Mutating a nanobody against a Helicobacter beta-lactamase

The target is a beta-lactamase from Helicobacter: MCLCGFSSYFDMVKAALKNKNYQKAKEFHSKAESGMCGRKYYRLGLLYFKGDGVVQDRTRAFDYFLKAIKHGEIRAYHALGLIYQYGYERPQDIVRAKRCFEKGAEMGDFVAKIALERLLRSHSYRLRKAS

The starting binder is a nanobody, numbered sequentially rather than by an antibody scheme: EVQLVESGGGLVQAGGSLRLFCAASGFTLSNYYISWLRQAPGKRREWVALIYNETTIYYADSVKDRFTISRDNAKNTVSLQMNSLKPEDTAIYFCARADPFTSVQYDDDYDYWGQGTQVTVSS

A model of the two together, with the target as the first chain:
Amino acid sequence: MCLCGFSSYFDMVKAALKNKNYQKAKEFHSKAESGMCGRKYYRLGLLYFKGDGVVQDRTRAFDYFLKAIKHGEIRAYHALGLIYQYGYERPQDIVRAKRCFEKGAEMGDFVAKIALERLLRSHSYRLRKAS
Amino acid sequence: EVQLVESGGGLVQAGGSLRLFCAASGFTLSNYYISWLRQAPGKRREWVALIYNETTIYYADSVKDRFTISRDNAKNTVSLQMNSLKPEDTAIYFCARADPFTSVQYDDDYDYWGQGTQVTVSS
């Protein structure tokens, strides 16, 4: 359970960027990173992955998703799985993608279950398994 | 501009059927998860069904085998066929969009919401 005011800082970053106030966006981003719970790390991962109001940085997004998992945010397993599956700013790693989706599904995130099913049926996965 | 507009709600007797529509504009349906969620008076919003494509369709246990979600890419619409309706299905029904990269576990996973359509099931 996340008890922090997570959405408030995230919304403040987005609002500051829409108003071209980059100095405040940096300030709110720093505050969003301090005192974090898993939900805040997950939302920061999404922010950097999409480049929503910041320069896209999928390496940083990956690190935030790892922190999110460490702090109990199960949604980050699906995100990490996709990064491994498609190789966003890192080599594709189907084995690790499968492990991430399995863990997310075990913990009750049904989009991770969906992603696992699609991975197991994919031509790319079947080719790697056969070799 | 991204928009989702629900329609097809109304009053129906228990055991009856109703079909809801979610018209999408400003984006291509096939690139996103689309969920139906509902909120009964005094209750938290609950997830009902999800579609991404013809092989990626999921339902909440409470509506499984009674509701069918479908997508019409030509009309850029998602439908929810609701059969064997019960009074506990009474709620405002929303369609909502989620990026395939996100989860659909919580309300904050959806980036765009329709305004909702009321479904009332009388006994």

All the structures and binding effects here are computed predictions, not measurements.

1. Suppose the binder's CDR3 loop carried D108E. Would it be a poorer binder than the starting design? No, it is predicted to be a better one. The aspartate forms salt bridges with the target's R39 and R75, and glutamate keeps them while also resting against R39. Its extra carbon probably lets the same charge reach the arginines more comfortably. The binder's T102 also gains a backbone hydrogen bond to target H78. This mutant becomes the reference, the best design so far, on which further mutations are made and judged.

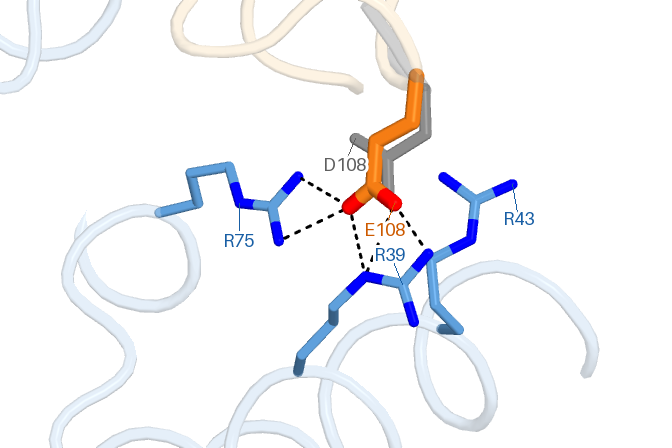
D108E, with the old side chain in gray, the new one in orange, and target R39, R43 and R75 in blue. These views use one predicted model apiece and draw its polar contacts as dashes; the discussion ignores those that don't recur across predictions.

2. Does the Q105T mutant, also in CDR3, hold the target more tightly? Seemingly not; its predicted grip loosens. Threonine lies against target R75 as glutamine does, and adds a hydrogen bond to target D109. Elsewhere, though, the binder's F101 loses touch with target I83, and the contacts gained with D108E disappear. The new bond may come at the cost of unsettling the loop, and Q105 stays.

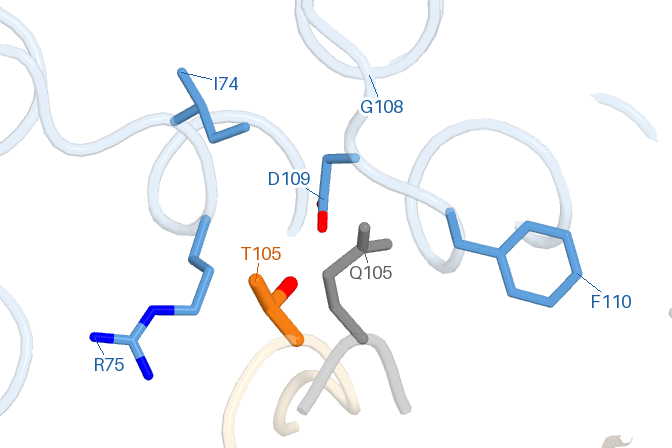
Q105T beside target I74, R75, G108, D109 and F110.

3. Does P100A impair binding? No, predicted binding is left about intact. Proline and alanine alike only graze the target's H78 and L82, so this CDR3 side chain seems to contribute little directly. The binder's E108 stops leaning on target R39, at no clear cost. The reference keeps its proline.

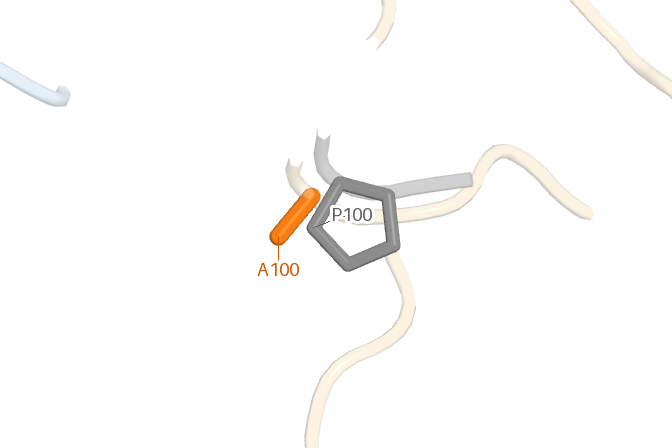
P100A, with no target residue close enough to be drawn.

4. Up, down or flat: predicted binding after T102S? Up. In CDR3, threonine sits against target L46 and makes a backbone hydrogen bond to H78. Serine, a methyl group smaller, only brushes the target's Y42, L46, H78 and V111, and a salt bridge between binder D99 and target K50 is lost too. These thinner contacts do not explain the gain. T102S joins the reference.

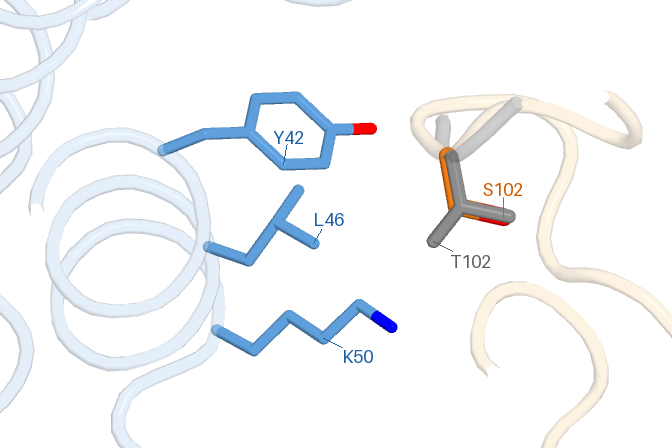
T102S near target Y42, L46 and K50.

5. Suppose Y106W were present. Would the nanobody become a poorer binder? Yes, a poorer one in the prediction. Either ring at this CDR3 position lies against target R75, so the contacts offer no clear cause. Tryptophan may simply be too bulky to sit as well beside the arginine. Y106 stays.

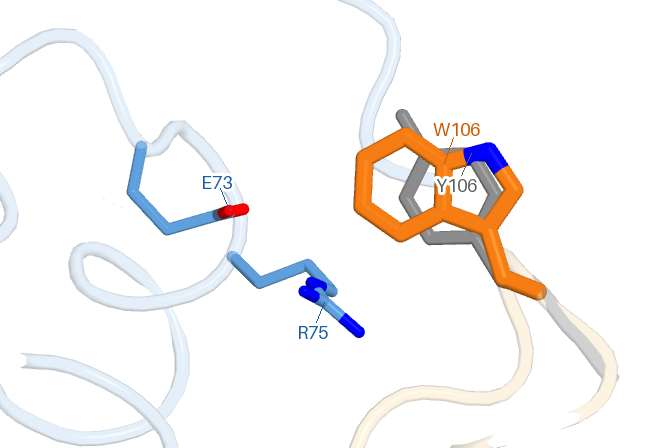
Y106W next to target E73 and R75.

6. Does the D99Q mutant hold on more tightly? Seemingly not; its predicted grip loosens drastically. In the reference, this CDR3 aspartate rests against target K50, whereas the mutant cannot be placed reliably on the target. Even without a steady salt bridge, a negative charge near the lysine may help, or the short side chain may support the loop's shape. The mutation is dropped.

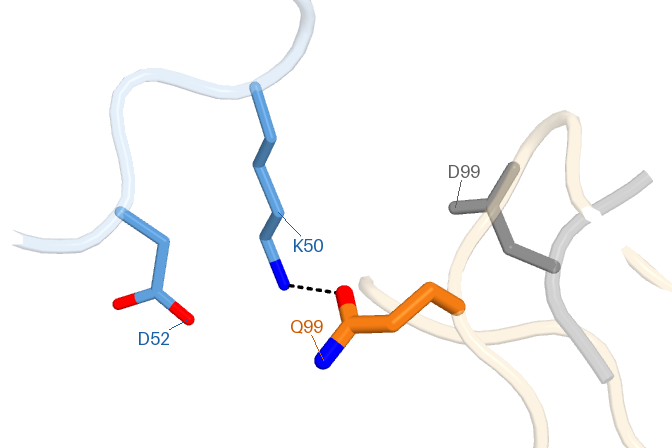
D99Q with target K50 and D52.

7. Does F101I impair binding? No, it improves predicted binding. This CDR3 phenylalanine occupies a hydrophobic patch formed by the target's L46, F49, F65, A79, L82 and I83, with a backbone hydrogen bond to H78. Isoleucine keeps L46, F49, A79 and L82 and adds target K50, while the binder's S102 settles against L46. A compact, branched side chain may fit between these helices more easily, even though it reaches less of the patch. F101I is carried forward.

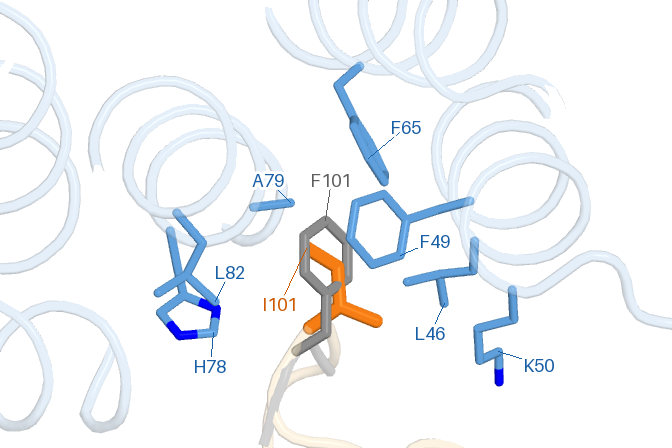
F101I among target L46, F49, K50, F65, H78, A79 and L82.

8. Does predicted binding go up, go down or stay flat when Y33N in CDR1, N53G and T55S in CDR2, and Q105N in CDR3 come together? Up. The binder's Y33 only skims target I114 and R118, and its N53 skims R118. Their replacements make no lasting contact, and neither residue at position 55 does. N105, however, lies against target R75 and hydrogen-bonds to target D109, where the reference's glutamine is only loosely engaged. The binder's Y52 also gains a hydrogen bond to target H78 and contact with V111 and I114, while its I101 lets go of target L46 and K50. Smaller neighbours may give Y52 room to settle, but no single mutation can be credited. All four enter the reference.

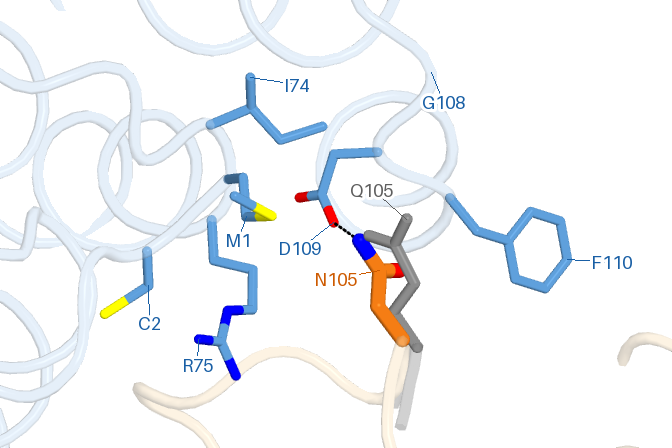
Q105N with nearby target residues including I74, R75, D109 and F110.

9. Suppose CDR2 carried Y58I. Would that make a poorer binder? No, it is predicted to be about as good as before. Tyrosine covers the target's F110 and I114 and hydrogen-bonds to E117. Isoleucine keeps only the hydrophobic contacts, which suggests that the hydrogen bond is dispensable. The reference is unchanged.

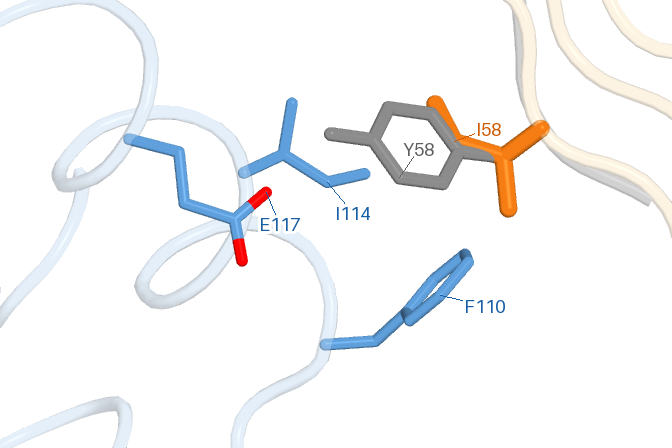
Y58I beside target F110, I114 and E117.

10. Does a mutant combining N33Y, Y58L, S102T and N105Q hold the target more tightly? Seemingly not; its modelled grip loosens. Three of these mutations restore starting residues. Y33 now meets target V111, T102 touches target L46 while keeping a backbone bond to H78, and Q105 largely gives up target R75 and D109. L58 still covers target F110 and I114 but cannot bond to E117. Meanwhile, the binder's I101 regains target L46 and K50, and its Y52 loses target H78, V111 and I114. This reverses the trade seen in mutant 8, hinting that the contacts of Y52 and N105 are worth more, though the four effects cannot be separated. None of the mutations is kept.

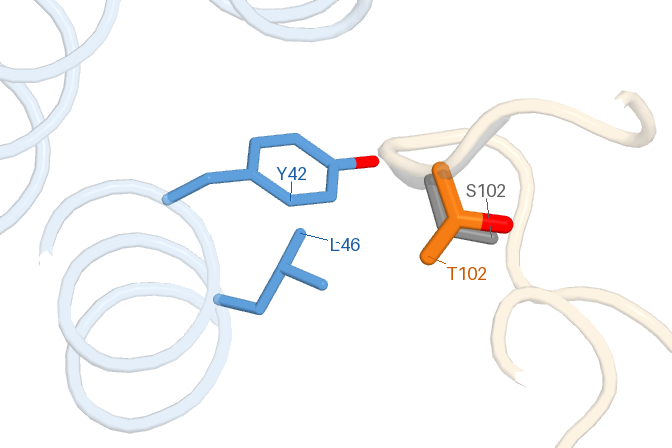
S102T near target Y42 and L46.

11. Does S103D impair binding? Yes, predicted binding is severely impaired. This CDR3 serine makes a backbone hydrogen bond to target Y42, nestles against R75 and hydrogen-bonds to the target's D109. With aspartate, no trustworthy bound arrangement emerges. A likely reason is that it pushes a larger, negative group into a snug site beside the target's own carboxylate. S103 stays.

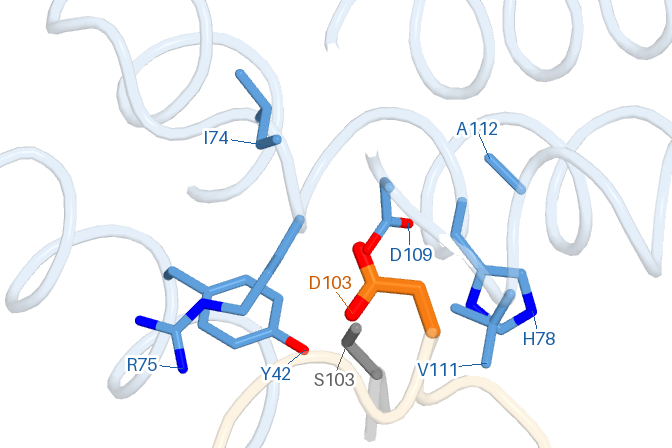
S103D laid onto the reference's pose, with target residues including Y42, R75, H78 and D109.

12. Up, down or flat: computed binding after Y58F? Flat. Without the hydroxyl, the hydrogen bond to target E117 goes, and the ring keeps I114 but leaves F110. The binder's Y52 picks up target A115, while its T56 loses a hydrogen bond to target R118 and its N105 slips off target R75. Position 58 again seems to tolerate another hydrophobic residue, and the reference keeps tyrosine.

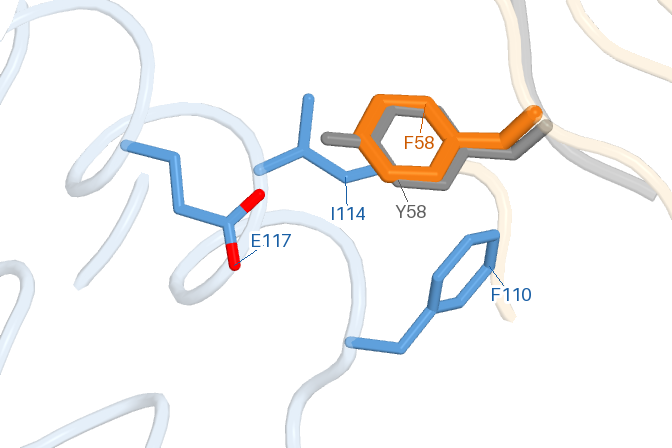
Y58F with target F110, I114 and E117.

13. Suppose the binder's own D109, in CDR3, were mutated, giving D109W. Would it become a poorer binder? Yes, a far poorer one by prediction. The aspartate forms a salt bridge with target R75, and the mutant finds no dependable docking position. Tryptophan removes the charge and adds considerable bulk, either of which could be responsible. The aspartate is retained.

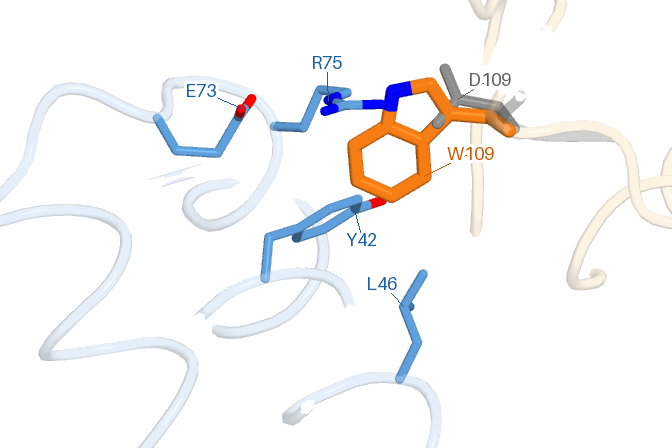
Binder D109W laid onto the reference's pose, with target Y42, L46, E73 and R75.

14. Does the T56E mutant hold on more tightly? Seemingly not; its predicted grip stays similar. In CDR2, threonine hydrogen-bonds to target R118, whereas glutamate lies along R118 and forms salt bridges with it and R121. The binder's I101 also gains a backbone bond to target H78. Against that, Y52 loses its bond to target H78, Y58 its bond to target E117, and N105 its contact with target R75. The gains and losses may cancel, and T56 stays.

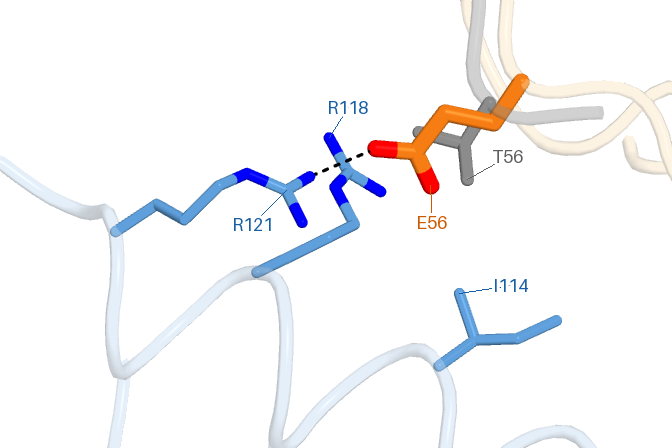
T56E beside target I114, R118 and R121.

15. Does Y106W impair binding when made on the current reference? Yes, modelled binding is impaired again. Tryptophan takes over tyrosine's contact with target R75, but this time the binder's neighbouring N105 loses its hold on that arginine. A setback in two backgrounds suggests that the larger ring suits this site less well, so it is left out.

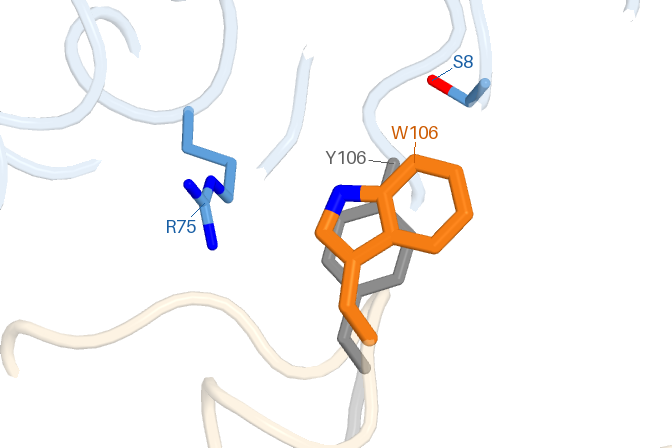
Y106W with target S8 and R75.

16. Up, down or flat: predicted binding after Y52P and Y58A in CDR2, together with P100R and D109S in CDR3? Down, and by a long way. In the reference, Y52 engages target H78, V111, I114 and R118, and Y58 engages target F110, I114 and E117. P100 is only marginally involved, while the binder's D109 pairs with target R75. The mutant yields no credible complex. Stripping away aromatic surface and a salt bridge could account for that, as could distorting the loops, but the blame cannot be assigned to one mutation. All four are discarded.

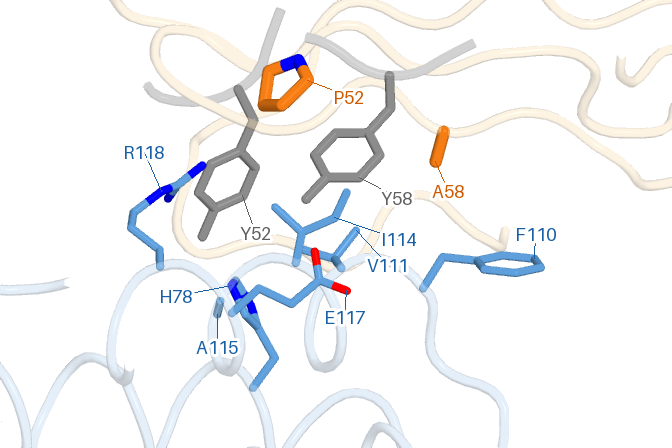
Y52P and Y58A with target residues including H78, F110, V111, I114, E117 and R118.

17. Does L50D, in CDR2, impair binding? Yes, the prediction is that binding suffers greatly. Leucine has only glancing contact with target F110 and I114, yet with aspartate the binder's placement becomes uncertain. Lost contacts alone hardly explain this. A charge may be costly to bury beside that hydrophobic surface, or the leucine may brace the binder residues around it. L50 stays.

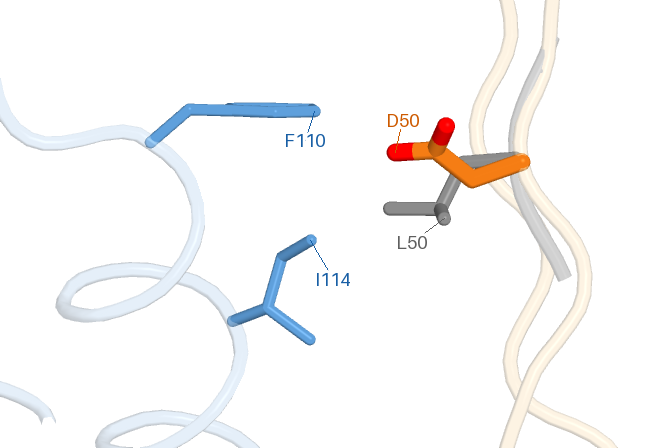
L50D laid onto the reference's pose, near target F110 and I114.

The best design overall is mutant 8, which carries Y33N, N53G, T55S, F101I, T102S, Q105N and D108E. It is predicted to bind far better than the starting design, and its interface is modelled with confidence.

Its sequence is: EVQLVESGGGLVQAGGSLRLFCAASGFTLSNYNISWLRQAPGKRREWVALIYGESTIYYADSVKDRFTISRDNAKNTVSLQMNSLKPEDTAIYFCARADPISSVNYDEDYDYWGQGTQVTVSS

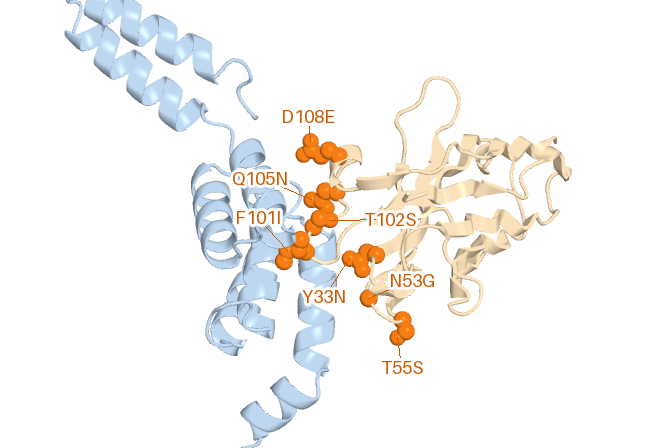
The whole final complex, with the target in pale blue, the binder in pale orange, and side chains that differ from the start as orange spheres.

The predictions favor a CDR3 that meets the target's basic residues with acidic ones: E108 reaching target R39 and R75, binder D109 paired with R75, and D99 beside target K50. The same loop supplies a hydrophobic side chain at 101 for the target's F49, F65, A79 and L82, with isoleucine preferred to phenylalanine. Small polar residues suit the positions that follow, with S102 at target H78 and S103 at target Y42, R75 and D109. N105 and Y106 also lie against R75, though the evidence for asparagine comes only from combined mutations.

Along the target surface from F110 to R118, the predictions favor hydrophobic cover, provided by the binder's Y52 and Y58 and by its untested W47 and V104. There is some freedom here: isoleucine or phenylalanine at 58 does about as well as tyrosine, and new salt bridges from position 56 bring no net gain.

The binder changes that the predictions argue against are removing the acid at 99 or 109, adding one at 50 or 103, placing threonine at 105, and enlarging Y106 to tryptophan. Negative charge appears to suit this target where it faces lysine or arginine, and to be costly beside a carboxylate or a hydrophobic patch.